# Redesigning a minibinder against VapC45

The target is a VapC45 PIN-like domain-containing protein from Cyanophyceae, the cyanobacteria. The site combines a helical surface, acidic side chains and neighboring loops, including the chain's C-terminal tail. The binder has 63 residues and meets it with two helices.

Target sequence: MSQEETTVFFLDENLLGKQIAESLKASGVRVEMLSDHFPKQTPDVEWLAEVGRRGWLVLSRDTSVGINIPEAIQVAQGNVKMFALVMGNAPRAELMRDIVNAIPKMERFAQSHPAPFIAKVYPLGKVKKWQDRNKLMKTLRQFAP

Starting binder: SKKEEIKKKKRLFFEVINKVNKARRIIRNPKMSKSKKKKARKQYKKYYREFKKLAKEIKKLKQ

Modelled complex:
Amino acid sequence: MSQEETTVFFLDENLLGKQIAESLKASGVRVEMLSDHFPKQTPDVEWLAEVGRRGWLVLSRDTSVGINIPEAIQVAQGNVKMFALVMGNAPRAELMRDIVNAIPKMERFAQSHPAPFIAKVYPLGKVKKWQDRNKLMKTLRQFAP
Amino acid sequence: SKKEEIKKKKRLFFEVINKVNKARRIIRNPKMSKSKKKKARKQYKKYYREFKKLAKEIKKLKQ
């Protein structure tokens, strides 16, 4: 099947860095940036829902998403597959290298785990489950209509 | 009724979540001014407190 060739990573270039996004694109990774798809004032709940519907994988520099319940709820509402980069303070070259190394692992993780989820990406490109579908949907069901 | 009260509180809950997350996005944006970030931190603290209060109220009503 050729679905792996259509994997799209989505990121907010204001948080992750435009230079990282452009470098990933130059290395052959299909990357889409927030400002190219959504107006400046688009609420997070709206663009997360659209990204989740498109099946795009979200790269986030914010490792606190799984701890910040309001953000985790919006990930769950959007049915989003999110990868949180633990090495957020690393120099750009090191961060880029770790992301590139993680690409095939993130793709395999996304293929084997149903949305929504939040997974962590560690140095050397290791990918670990953090908030899986069961946990996120339990949180959402507690509060959803 | 109790079901209508839960539905109303859930609507308010998600409105507050949107405000918390909007404020946090401003705080975390390096392009935002210190003045805007300071205002957003006050809003974040206020709405996070409201979020926790509503979460407890909804949980209690569903017991």

All structures and binding outcomes here are computer predictions, not measurements. Each round changes the binder and compares it with the reference, the best design up to that point.

## Round 1: F14N/N21H/K62I

On the binder's first helix, Phe14 lies against target Ile73, Gln77, Leu140 and the tail, while Asn21 hydrogen-bonds to target Gln74 and the Pro70 backbone. Lys62, on the second helix, bonds to the backbone of target Arg141 and Gln142.

With F14N/N21H/K62I, binding is likely to be far poorer. No reliable bound structure emerges, so the new contacts are unknown. Removing a broad hydrophobic contact while disturbing two polar ones may be too much at once.

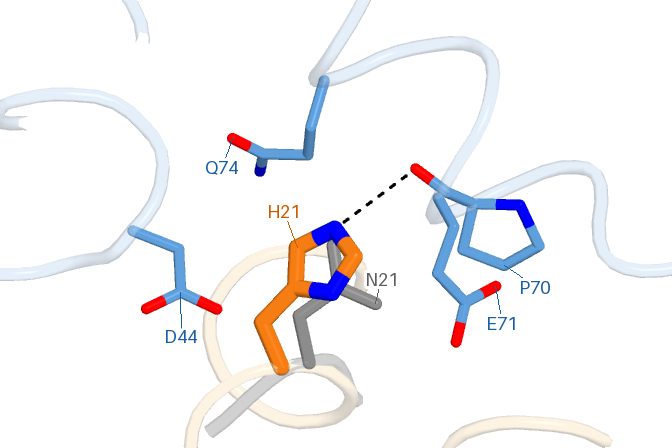
N21H near target Asp44, Pro70, Glu71 and Gln74, with the old side chain gray, the new one orange and target residues blue. In every panel, a dashed line is a polar contact in that particular model; the text follows the consensus of the predictions, so the two can differ.

## Round 2: V20F/N21Q/Y48F

Binder Val20, Asn21 and Tyr48 all touch target Pro70.

Grafting V20F/N21Q/Y48F onto the reference loosens its predicted grip. Both new phenylalanines touch Pro70, and Phe20 also reaches target Asn68. Gln21 keeps the bond to Gln74 but loses Pro70 and Glu71, a possible cost that cannot be separated from the other changes.

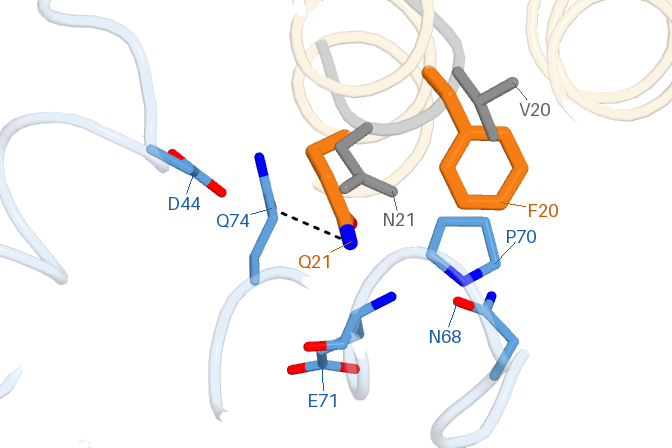
N21Q and V20F beside target Asn68, Pro70, Glu71 and Gln74.

## Round 3: F13Y

Binder Phe13 bridges two hydrophobic target residues, Ile73 and Phe143.

Weaker binding is computed for F13Y. The tyrosine hydrogen-bonds to the Phe143 backbone and touches Pro145, but gives up the original bridge, and binder Lys10 loses contacts with the tail. The new bond apparently does not repay the lost packing.

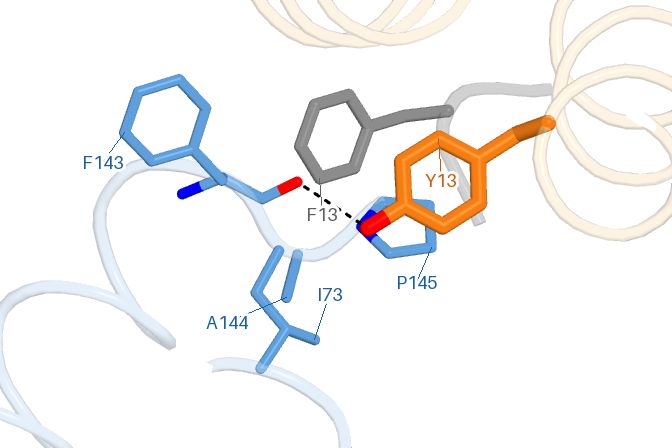
F13Y with target Ile73, Phe143, Ala144 and Pro145.

## Round 4: F14Y/K31F/Y48I

Binder Phe14 spans the patch from target Ile73 to the tail, Lys31 bonds to target Asn14 from the binder's loop, and Tyr48 rests against target Pro70.

The prediction for F14Y/K31F/Y48I is unfavorable. Ile48 keeps Pro70, and Phe31 shifts to target Arg92. Tyr14 bonds to Gln77 but retains only Pro145 among its hydrophobic partners. Once more, an added hydroxyl may be disrupting a nonpolar fit.

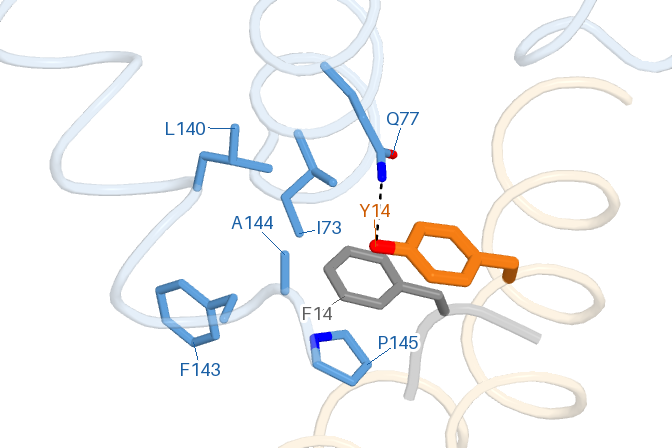
F14Y among target Ile73, Gln77, Leu140, Phe143 and Pro145.

## Round 5: K10F

Binder Lys10 runs along target Phe143, Ala144 and Pro145, and hydrogen-bonds to the Ala144 backbone.

If K10F is made, binding is likely to be better. Phe10 touches the same three residues without the bond, and binder Ile58 gains contact with Phe143. A ring probably suits this nonpolar stretch better than a flexible, charged chain. K10F joins the reference.

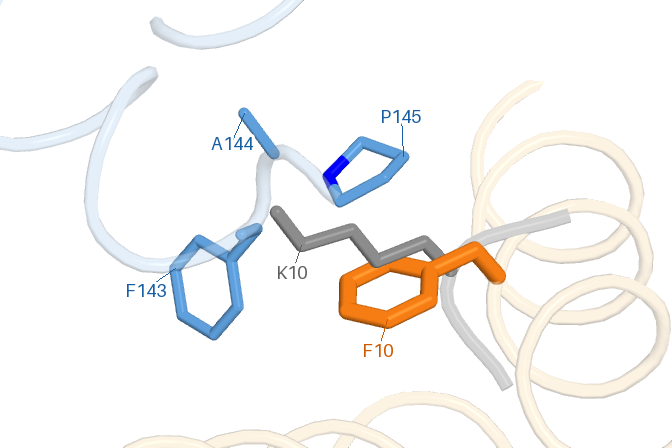
K10F against target Phe143, Ala144 and Pro145.

## Round 6: F10H/N21H/K31R

Binder Phe10 covers the tail, Asn21 bonds to target Pro70 and Gln74, and Lys31 only grazes target Asn14.

Adding F10H/N21H/K31R greatly loosens the modelled grip. His10 bonds to the Phe143 backbone instead of packing against that residue. His21 bonds to target Asp44 and Gln74 but leaves Pro70, and Arg31 remains marginal. Either histidine could be trading useful nonpolar contact for less valuable hydrogen bonds.

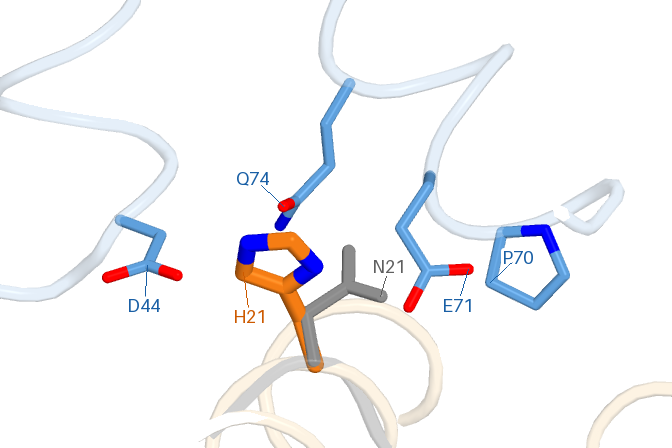
N21H among target Asp44, Pro70, Glu71 and Gln74.

## Round 7: F13I/R25Y/F51W

Binder Phe13 links target Ile73 and Phe143, Arg25 forms salt bridges with target Asp12 and Asp44, and Phe51 sits against target Ile69 and Pro70.

For F13I/R25Y/F51W, computed binding is weaker. Trp51 additionally reaches Phe143, but Ile13 loses Ile73. Tyr25 bonds to Asp12 and touches target Leu15, yet a neutral ring cannot form salt bridges. The lost charge pairing and packing are both plausible causes.

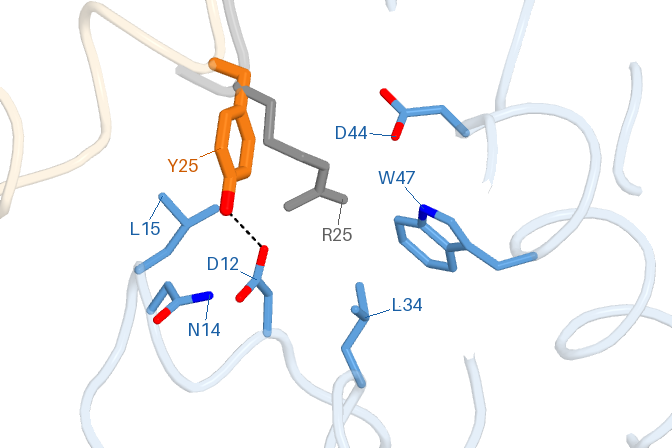
R25Y near target Asp12, Leu15, Asp44 and Trp47.

## Round 8: F13L/R25G/I58M

Binder Phe13 and Ile58 both contact target Phe143. Arg25 pairs with the two aspartates and leans on target Trp47.

F13L/R25G/I58M is predicted to be strongly unfavorable. Leu13 misses Ile73, Met58 only brushes the tail, and Gly25 makes no lasting contact. Glycine also tends to destabilize helices, which may compound these losses.

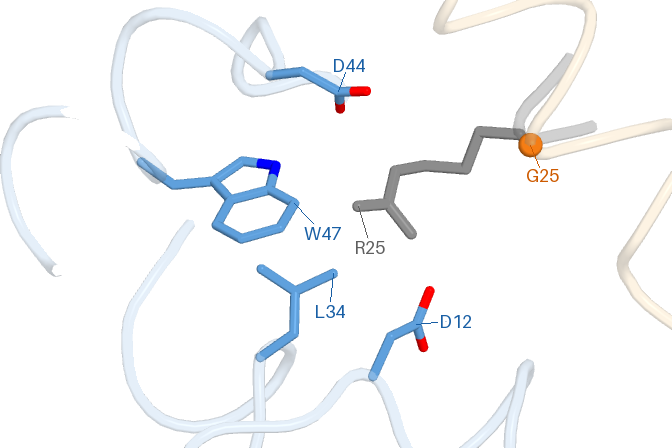
R25G beside target Asp12, Leu34, Asp44 and Trp47.

## Round 9: F10W

Binder Phe10 lies along target Phe143, Ala144 and Pro145.

With F10W, binding is likely to be comparable. Tryptophan keeps all three contacts and adds target Leu140. This suggests there is room for a larger ring but little to gain from it. The reference keeps Phe10.

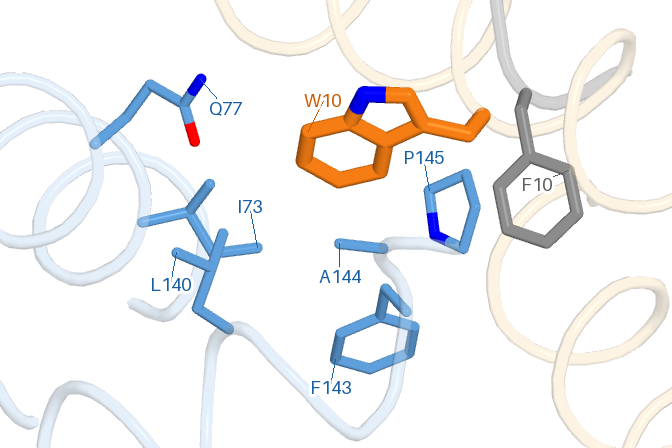
F10W with target Leu140, Phe143, Ala144 and Pro145.

## Round 10: A23Y/R24K/R28K

Binder Ala23 has no consistent target partner. Arg24 bonds to target Thr63, touches Asn68 and pairs with Glu71, while Arg28 contacts target Leu15 and the Arg61 backbone.

Grafting on A23Y/R24K/R28K improves the predicted grip. Lys24 keeps the Glu71 salt bridge and bonds to Ser64, Lys28 gains a salt bridge with Asp62, and Tyr23 stays off the target. The slimmer lysines may fit this loop better, though no change is tested alone. All three are carried forward.

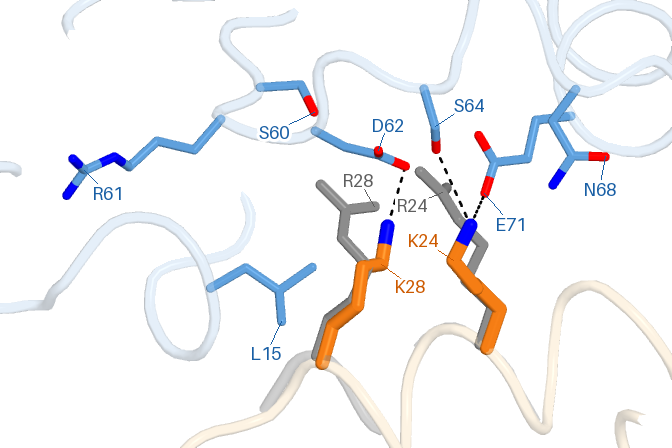
R28K and R24K near target Leu15, Asp62, Ser64 and Glu71.

## Round 11: K7E/F13L/N18D

Binder Lys7 makes no regular contact, Phe13 bridges target Ile73 and Phe143, and Asn18 bonds to target Gln74.

The computed result for K7E/F13L/N18D is weaker binding. Glu7 touches Pro145, and Leu13 again loses Ile73. Asp18 leaves Gln74 for the backbone of target Asp44, placing two negative charges close together. Repulsion may add to the packing loss.

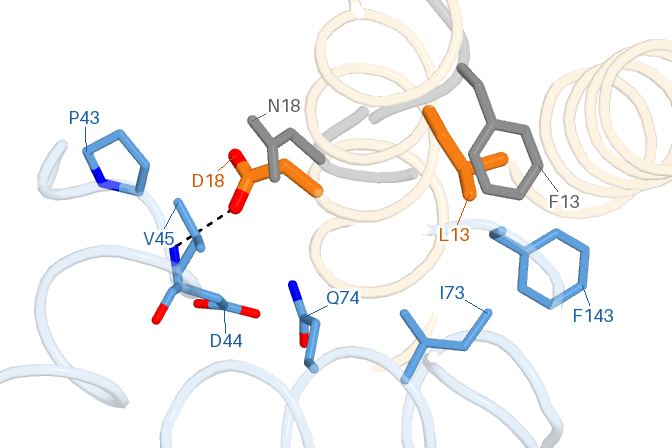
N18D and F13L with target Asp44, Ile73, Gln74 and Phe143.

## Round 12: K7E/N21M/K28D

Binder Lys7 is clear of the target. Asn21 touches target Pro70, Glu71 and Gln74, bonding to Pro70 and Gln74, and Lys28 pairs with target Asp62.

K7E/N21M/K28D comes out favorable in the prediction. Met21 lies against Pro70 and Glu71 without hydrogen bonds, Asp28 bonds to target Thr63, and Glu7 has no steady partner. Binder Lys24, Ile27 and Tyr44 all gain contact with target Val65. This added packing may outweigh the lost polar contacts, though the credit cannot be divided. All three changes enter the reference.

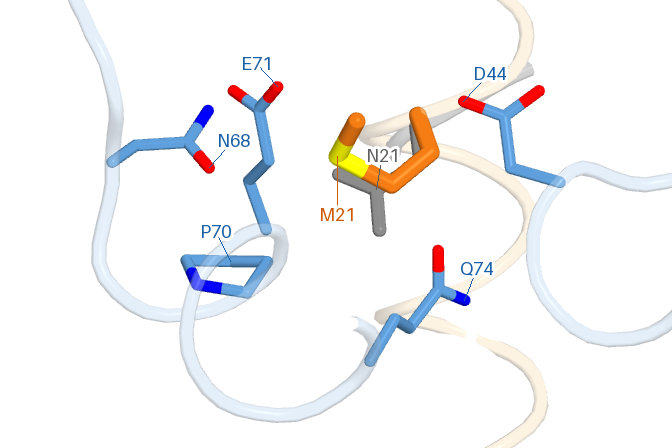
N21M beside target Pro70, Glu71 and Gln74.

## Round 13: K59S

Binder Lys59, on the second helix, touches target Phe143.

If K59S is made, binding is expected to stay about the same. Serine replaces that contact with a hydrogen bond to target Gln142, apparently an even trade. Lys59 stays.

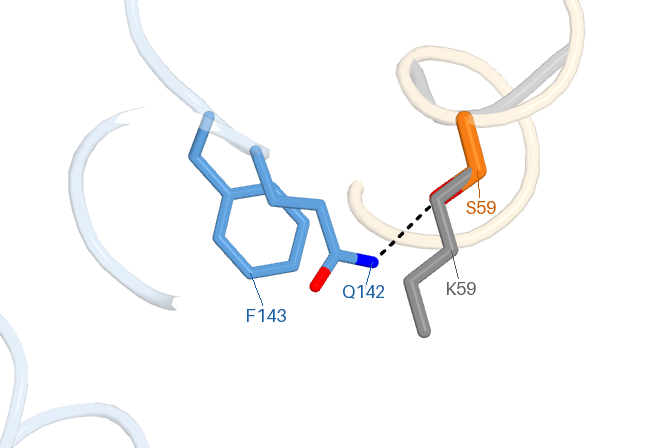
K59S next to target Gln142 and Phe143.

## Round 14: I17F

Binder Ile17 nestles against target Pro70, Ile73 and Gln74.

Putting I17F into the reference sharply loosens its modelled grip. The ring touches the same three residues, but its neighbors suffer: binder Asn18 loses its bond to Gln74, Arg25 its salt bridge with Asp12, and Tyr48 its contact with Pro70. Phenylalanine is probably too bulky here and shifts the interface.

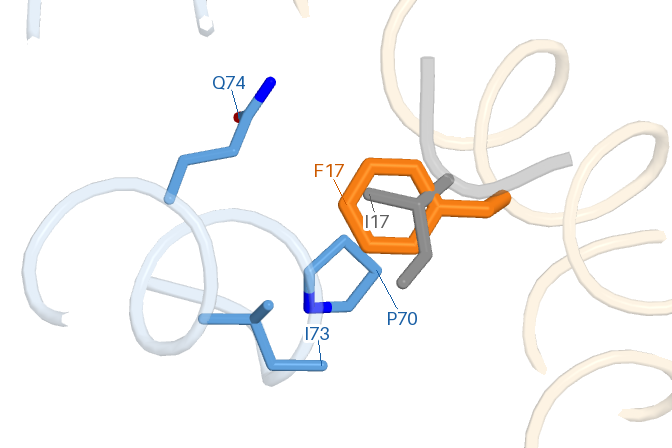
I17F against target Pro70, Ile73 and Gln74.

## Round 15: I17V/M21L/K31S

Binder Ile17 meets target Pro70, Ile73 and Gln74, Met21 covers Pro70 and Glu71, and Lys31 skims target Asn14.

Weaker binding is computed for I17V/M21L/K31S. Leu21 keeps its partners and adds Gln74, Ser31 falls out of contact, and Val17 no longer reaches Ile73. Alongside I17F, this hints that position 17 needs a close size match, although the valine is not tested alone.

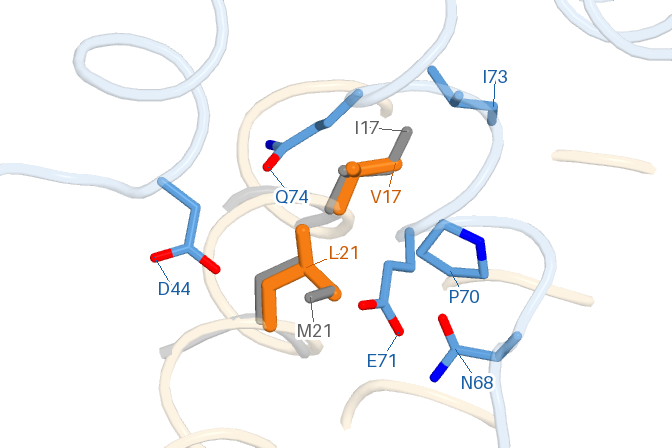
M21L and I17V near target Pro70, Glu71, Ile73 and Gln74.

## Round 16: K31R/Y44H/K62Y

Binder Lys31 makes only glancing contact with target Asn14. Tyr44 touches target Val65 and bonds to Asn68, while Lys62 contacts target Gln142 and bonds to the Arg141 and Ala144 backbones.

The predicted effect of K31R/Y44H/K62Y is unfavorable. Arg31 gains a bond to Asn14, but His44 loses both partners and Tyr62 keeps only the Ala144 bond. Those losses on the second helix probably outweigh the gain.

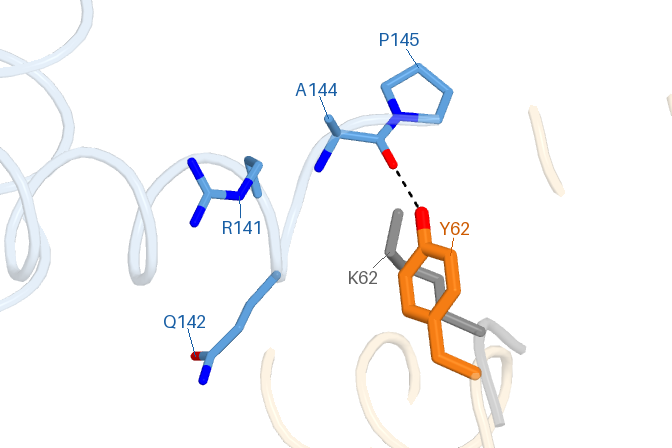
K62Y with target Arg141, Gln142, Ala144 and Pro145.

## The best design

The best design is the reference from round 12, which differs from the start by K7E/K10F/N21M/A23Y/R24K/R28D. It is predicted to bind far better than the starting binder, with a confidently modelled interface.

Final sequence: SKKEEIEKKFRLFFEVINKVMKYKRIIDNPKMSKSKKKKARKQYKKYYREFKKLAKEIKKLKQ

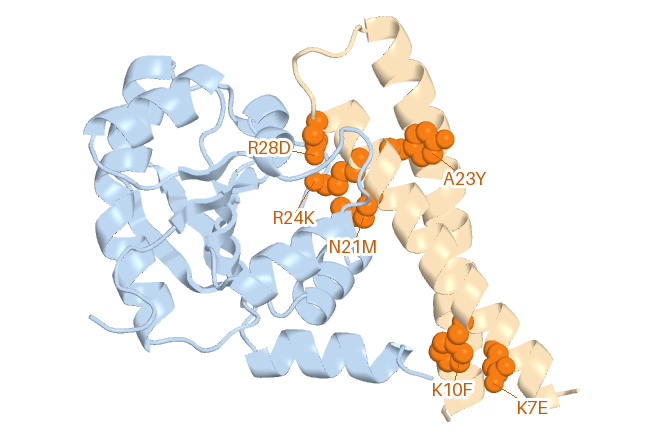
The final complex, with the target pale blue, the binder pale orange and side chains that differ from the start as orange spheres.

## What this target wants

The predictions favor nonpolar coverage of the target's tail and of the helix carrying Pro70 and Ile73. Binder position 10 suits phenylalanine or tryptophan. Position 13 favors phenylalanine, since every replacement tried loses Ile73 and belongs to a design with weaker predicted binding. Position 17 favors isoleucine. Binder Val20, Met21, Tyr48 and Phe51 surround Pro70, while Ala55 and Ile58 meet Phe143.

Around that core, the favored design pairs binder Arg25 with target Asp12 and Asp44, and Lys24 with Glu71. Binder Asn18 bonds to Gln74, Asp28 to Thr63 and Lys62 to the tail's backbone, while Ile27 and Tyr44 cover Val65. Most of the evidence for these positions comes from contacts or grouped changes, so it is less certain.

The predictions argue most directly against a hydroxyl on the ring at 13 and a bulky ring at 17. More tentatively, they discourage polar replacements at 10 and 14, histidine at 21, removing the positive charge at 25, and an acid at 18 near target Asp44.